Redesigning a minibinder against a cyanobacterial addiction module antitoxin

The starting design was a helical minibinder of 82 residues that rested mainly through its third and fourth helices on its target, an addiction module antitoxin from Cyanophyceae.

Target sequence: MVEIRFTEPFRKRIKKLAKRYRSIQKDIAPIIKQLQEGILIGEQITDIKATVFKVRAKNSDIPSGKSGGYRLIYQVISPTLILLLVIYAKSDQITISSTEIKRLIQETFNQ

Starting binder: DEEEEEEDEREFKEFARIVLAQLPPSERPKFLELLRRLKRASDEEEEEIAEEMQELAVRNGVPIADLFKFLVMLEIWKERRR

Predicted starting complex, target first:
Amino acid sequence: MVEIRFTEPFRKRIKKLAKRYRSIQKDIAPIIKQLQEGILIGEQITDIKATVFKVRAKNSDIPSGKSGGYRLIYQVISPTLILLLVIYAKSDQITISSTEIKRLIQETFNQ
Amino acid sequence: DEEEEEEDEREFKEFARIVLAQLPPSERPKFLELLRRLKRASDEEEEEIAEEMQELAVRNGVPIADLFKFLVMLEIWKERRR
Repeated sequence: MVEIRFTEPFRKRIKKLAKRYRSIQKDIAPIIKQLQEGILIGEQITDIKATVFKVRAKNSDIPSGKSGGYRLIYQVISPTLILLLVIYAKSDQITISSTEIKRLIQETFNQ
Repeated sequence: DEEEEEEDEREFKEFARIVLAQLPPSERPKFLELLRRLKRASDEEEEEIAEEMQELAVRNGVPIADLFKFLVMLEIWKERRR
């Protein structure tokens, strides 16, 4: 079982999204469970030295047939430790830059 | 409106029960203390309390997905009351 830690940026984003998307826990909890089982879902972001993945999740609170959903960024620290760095809704934000991801990684290291 | 608030409260309490059931009896009072504090916390206060809950869950082997569900539903309930 892999240890999953919620970072402060991730928690702040979840709080904001929950105000608009009441089913977010139903959409995201299965992803967290797969990560705890060691299944590294999503696509690796290769232009960053750290081992970072981007995962797409459906958003049950938007109309069926609409493109979009959540994007969750996580970092693999070790075979037994994963940090959830940030989450956003595609409808609110097109993407997150590698520069911002690098900044979040550095802030987590300084804690 | 009141019916939705009661449903939100019922849901986070059910997830809280799931977390409590996975804690040894000696750790349950700490979780309940953190829950009471979190229900009243400002946004800034929530971060420290959430970290304490995360640590409690990790050291006792509580699946983090279960804690996540509880925290999200509690936040939804708190927001409805504002």

The binder's third helix lay against a target strand running from E3 to F6 and formed salt bridges with target R11 and K15. Its fourth helix crossed the target's helices, setting binder F68 among largely hydrophobic side chains. All structures here were predicted, and every effect on binding was computed from them rather than measured.

Round 1 put Q to Y at position 54 on the binder, and predicted affinity decreased relative to the starting design. The glutamine, in the third helix, had rested against target R5 and F6 and hydrogen-bonded to the F6 backbone. Tyrosine bonded instead to target E3 and the I4 backbone, while binder E47, V58 and I64 each lost contact with a partner. The new bonds apparently did not repay the disruption, and Q54 stayed.

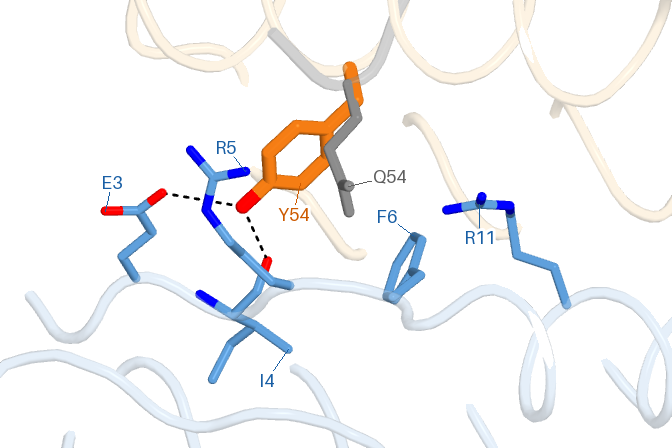
Q to Y at position 54, with the old side chain gray, the new one orange, and target E3, I4, R5, F6 and R11 blue. The close-ups each come from a single predicted structure, whose polar contacts are dashed; only those that persist from model to model count as bonds in the text.

When V to I at position 58 was engineered in round 2, the target was predicted to find the binder a tighter partner. Valine, in the third helix, had touched target E3, and isoleucine reached R5 as well. Its extra carbon probably covered more of the strand, since even charged side chains have nonpolar stems to lean on. This became the running best.

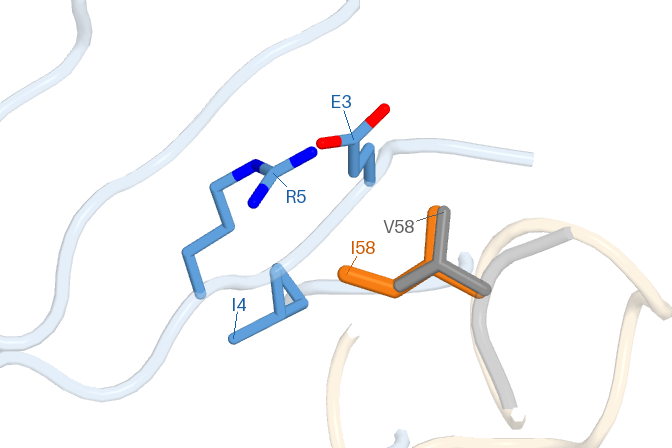
V to I at position 58, beside target E3, I4 and R5.

With I to M at position 64 in round 3, the binder was expected to bind more tightly. This fourth-helix residue kept its contacts with target I4 and F6, and traded simple contact with target Q36 for a hydrogen bond from its own backbone. Unbranched, flexible methionine may have let the helix settle into a better position. The mutation was carried forward with I58.

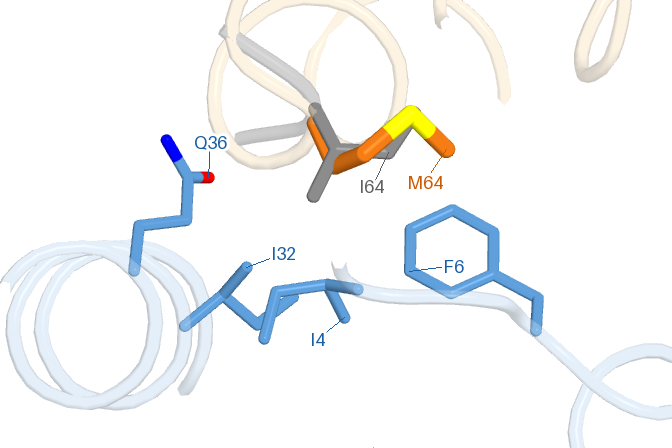
I to M at position 64, with target I4, F6, I32 and Q36.

As a variant of the running best, round 4's E to N at position 47 was predicted to be about equally effective. In the third helix, glutamate had formed a salt bridge with target R11 while sitting near the negative target E8. Asparagine removed that repulsion but offered R11 only a hydrogen bond, so gain and loss may have cancelled. E47 was retained.

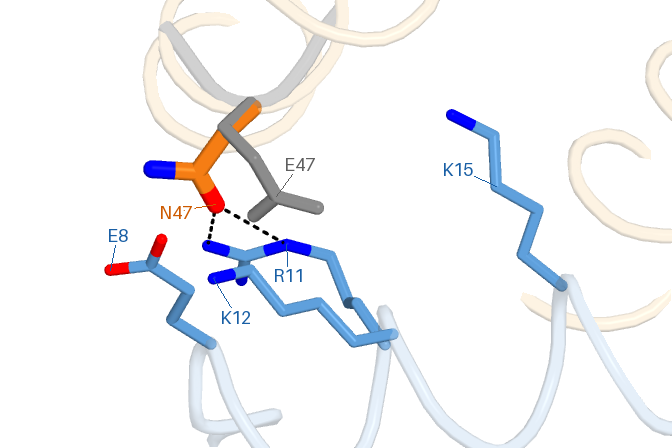
E to N at position 47, near target E8, R11, K12 and K15.

Once Q to N at position 54 was made in round 5, the binder was predicted to bind far worse. Asparagine only grazed target F6 and R11, and the hydrogen bond to the F6 backbone disappeared, as did the one from binder A65 to target Q36. The same amide on a chain one carbon shorter seemingly could not reach the strand. The mutation was dropped.

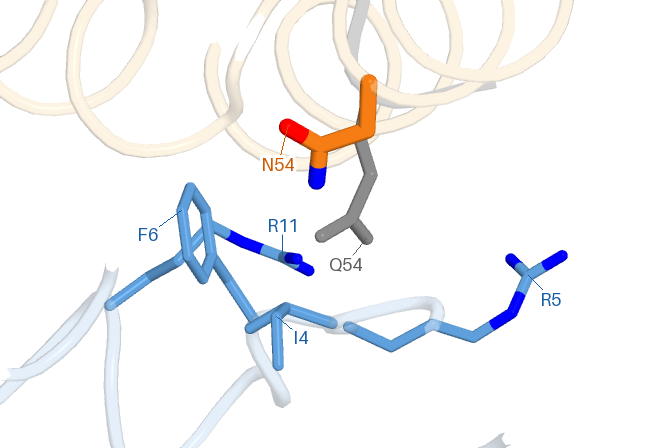
Q to N at position 54, with target I4, R5, F6 and R11.

What F to W at position 68 did to predicted binding in round 6 was weaken it greatly. Phenylalanine had nestled among target F6, F10, I14, Q25, I28, A29 and I32. Tryptophan kept most of these neighbours and added a hydrogen bond to the Q25 backbone, but lost F6. The larger ring probably fitted the pocket poorly, although the contacts alone hardly explain so large a drop. F68 stayed.

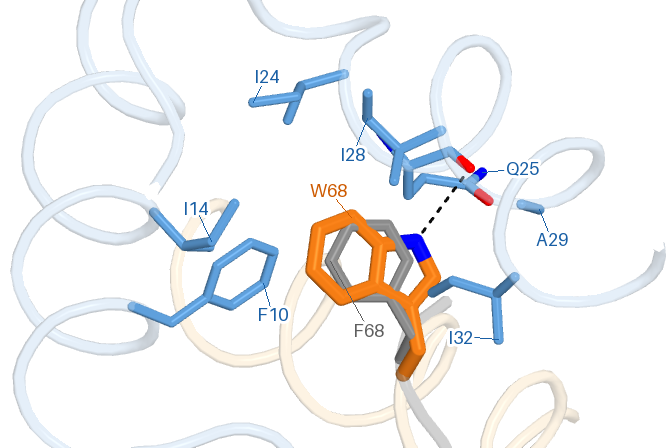
F to W at position 68, among target F10, I14, I24, Q25, I28, A29 and I32.

Round 7 combined M to L at position 64 with K to I at position 69, and computed affinity fell far below the running best. In the fourth helix, M64 had touched target I4 and F6, and K69 had touched target A29. The variant could not be placed reliably on the target, leaving no new contacts to read. Neither mutation could be blamed alone, and both were discarded.

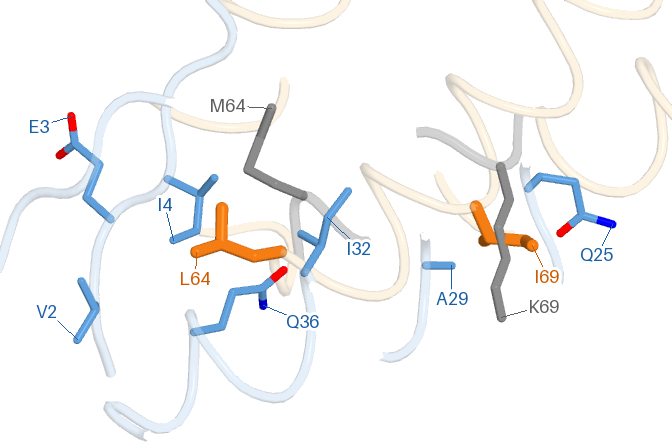
M to L at position 64 and K to I at position 69, laid onto the earlier design's pose near target I4, Q25, A29, I32 and Q36.

With E to D at position 51 built in for round 8, the target was expected to find the binder an essentially unchanged partner. Either acid formed a salt bridge from the third helix to target R11, whose long side chain could presumably adjust to the shorter aspartate. The running best kept E51.

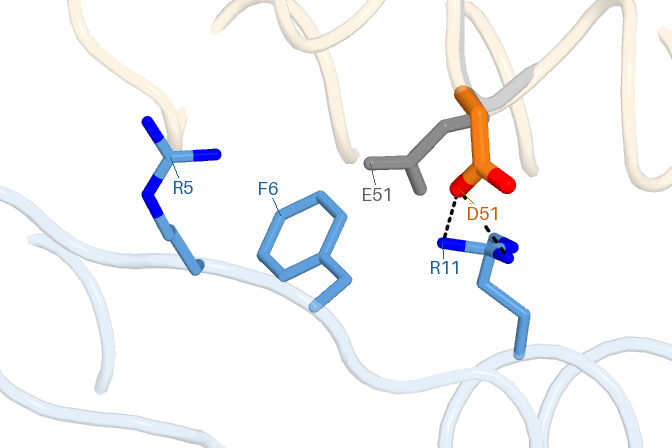
E to D at position 51, beside target R5, F6 and R11.

With E to Q at position 47 and F to A at position 68 in round 9, the binder was expected to bind far less tightly. No dependable model of the complex emerged. Removing the ring from the target's hydrophobic pocket is a plausible cause, but the charge that paired with target R11 went too, and this round could not separate them. Neither mutation was kept.

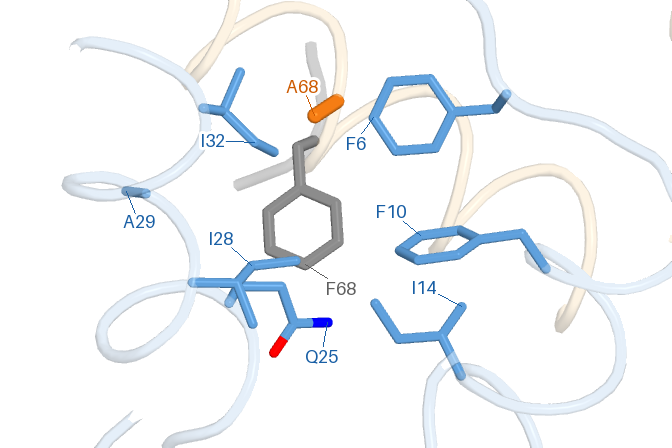
F to A at position 68, with target F6, F10, I14, Q25, I28, A29 and I32.

As a variant of the running best, Q to W at position 54 in round 10 was modelled as a much weaker binder. Its placement on the target was too uncertain to interpret. A bulky indole probably could not reproduce glutamine's hydrogen bond to the target F6 backbone, and Q54 again remained.

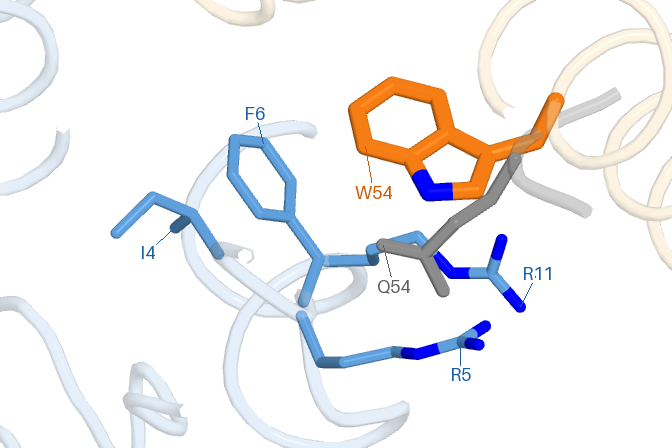
Q to W at position 54, near target I4, R5, F6 and R11.

When M to D at position 64 was made in round 11, the binder was predicted to bind far worse, with no trustworthy arrangement on the target. Methionine had lain against the hydrophobic target residues I4 and F6, where burying a short, charged side chain would likely be costly. M64 stayed.

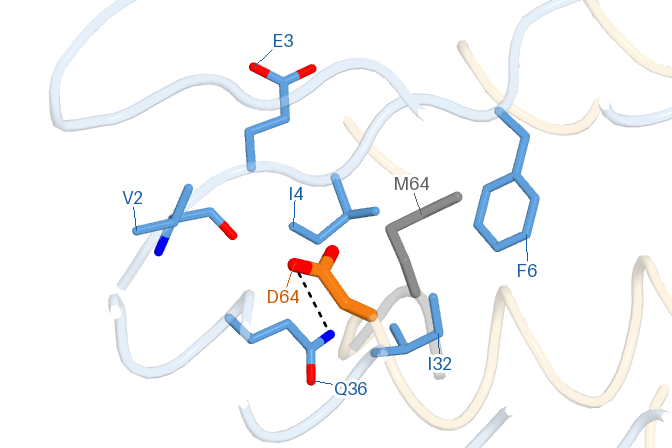
M to D at position 64, with target V2, E3, I4, F6, I32 and Q36.

In round 12, what P to S at position 63 and K to R at position 69 did to predicted binding was strengthen it. In the loop before the fourth helix, proline had only brushed target Q36, whereas serine hydrogen-bonded to it. Arginine kept lysine's contact with target A29 and extended to Q25, and binder A65 also gained contact with A29. Either mutation or both could have helped, and the pair joined the running best.

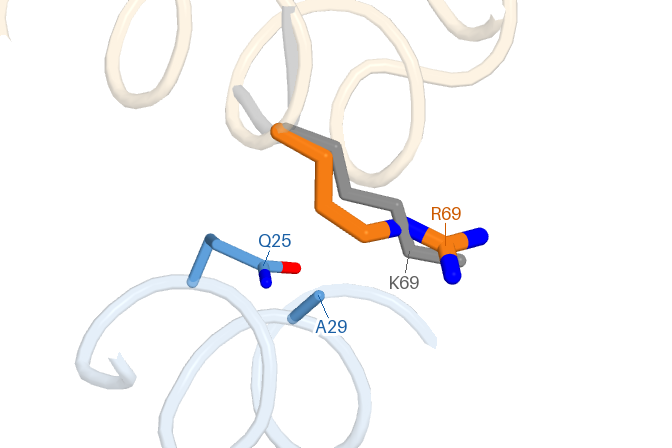
K to R at position 69, beside target Q25 and A29.

Round 13 put E to D at position 55 on the binder, and predicted affinity roughly matched the running best. This third-helix position kept its salt bridge to target R5. Binder E51 also paired with R5, and binder E47 reached target K12, without evident benefit. E55 was retained.

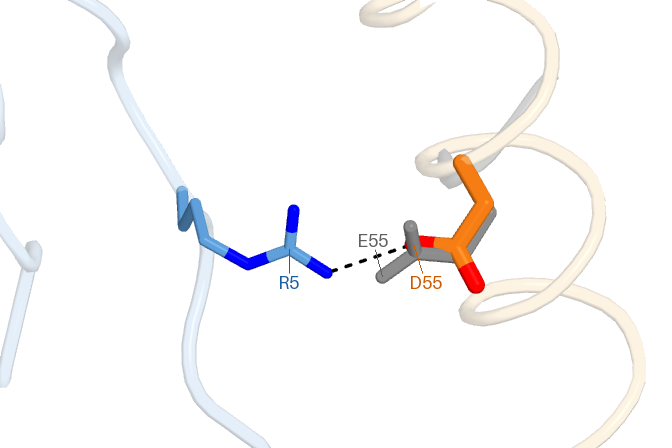
E to D at position 55, beside target R5.

When E to A at position 79 was engineered in round 14, the target was predicted to find the binder much the same partner. Late in the fourth helix, glutamate and alanine both touched target K19. The starting design's salt bridge there was already absent from the running best, which may explain why the charge was dispensable. The mutation was not adopted.

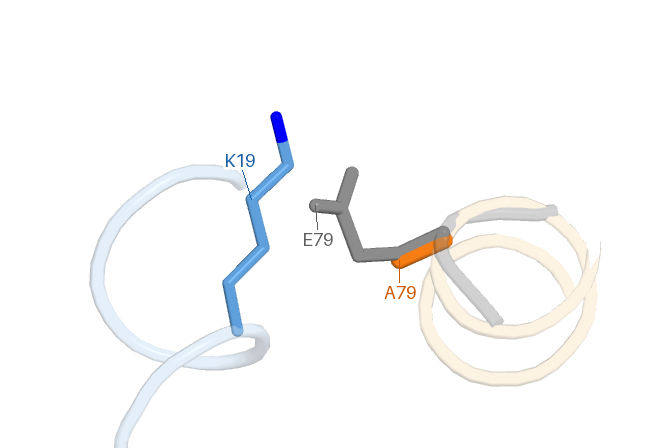
E to A at position 79, beside target K19.

With F to V at position 68 in round 15, the binder was expected to bind less tightly. Valine still touched target F6 and I32 but lost F10, I14, Q25, I28 and A29, and binder A65 lost its backbone hydrogen bond to target Q36. Though hydrophobic, valine seemed too small to fill the pocket, and F68 remained.

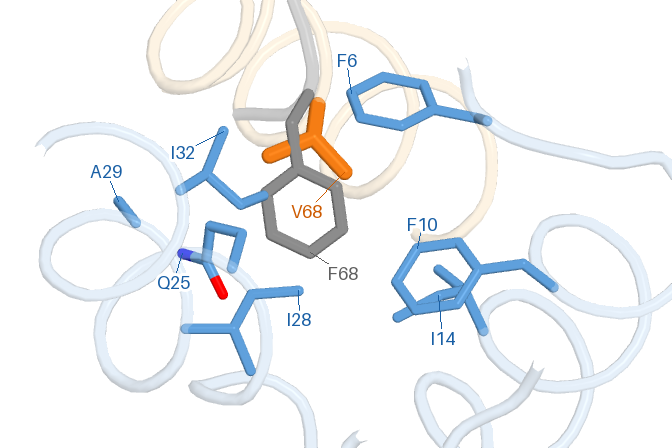
F to V at position 68, among target F6, F10, I14, Q25, I28, A29 and I32.

Round 16 revisited E to D at position 51, now alongside S63 and R69, and the variant was predicted to be about as effective as the running best. The salt bridge to target R11 again survived, while binder V72 lost contact with target I24 at no clear cost. E51 stayed.

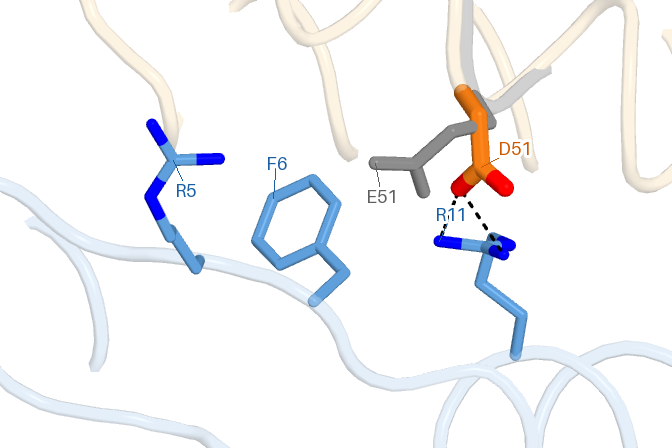
E to D at position 51, with target R5, F6 and R11.

The best design overall came from round 12 and was predicted to bind far better than the start, with a confidently modelled interface. It carried V to I at position 58, P to S at position 63, I to M at position 64 and K to R at position 69.

Final binder: DEEEEEEDEREFKEFARIVLAQLPPSERPKFLELLRRLKRASDEEEEEIAEEMQELAIRNGVSMADLFRFLVMLEIWKERRR

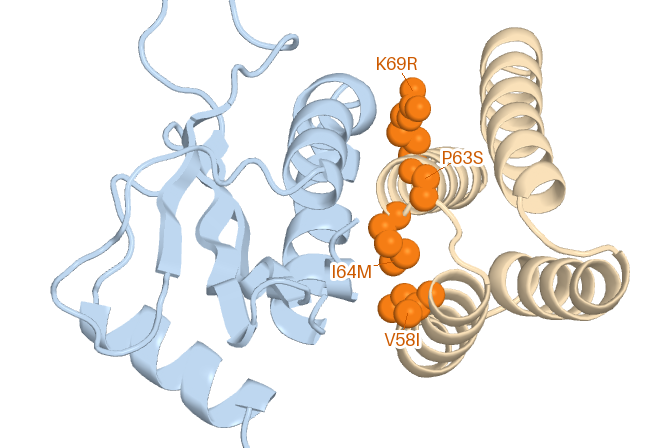
The final complex, with the target pale blue, the binder pale orange and the side chains that differ from the start as orange spheres.

For this target, the predictions favor a binder anchored by F68 and Q54. Phenylalanine at 68 suits the pocket lined by target F6, F10, I14, I28 and I32, and glutamine at 54 appears to have the length and shape to bond with the target's F6 backbone. Around them, the models favor nonpolar side chains along the target strand, isoleucine at 58 and methionine at 64, together with serine at 63 and arginine at 69, which were tested only as a pair.

The acidic positions look more forgiving: aspartate served at 51 or 55, asparagine at 47 and alanine at 79, with little predicted change in binding. The predictions argue against a larger or smaller side chain at 68, a shorter or aromatic one at 54, a negative charge at 64, and the combination of leucine at 64 with isoleucine at 69.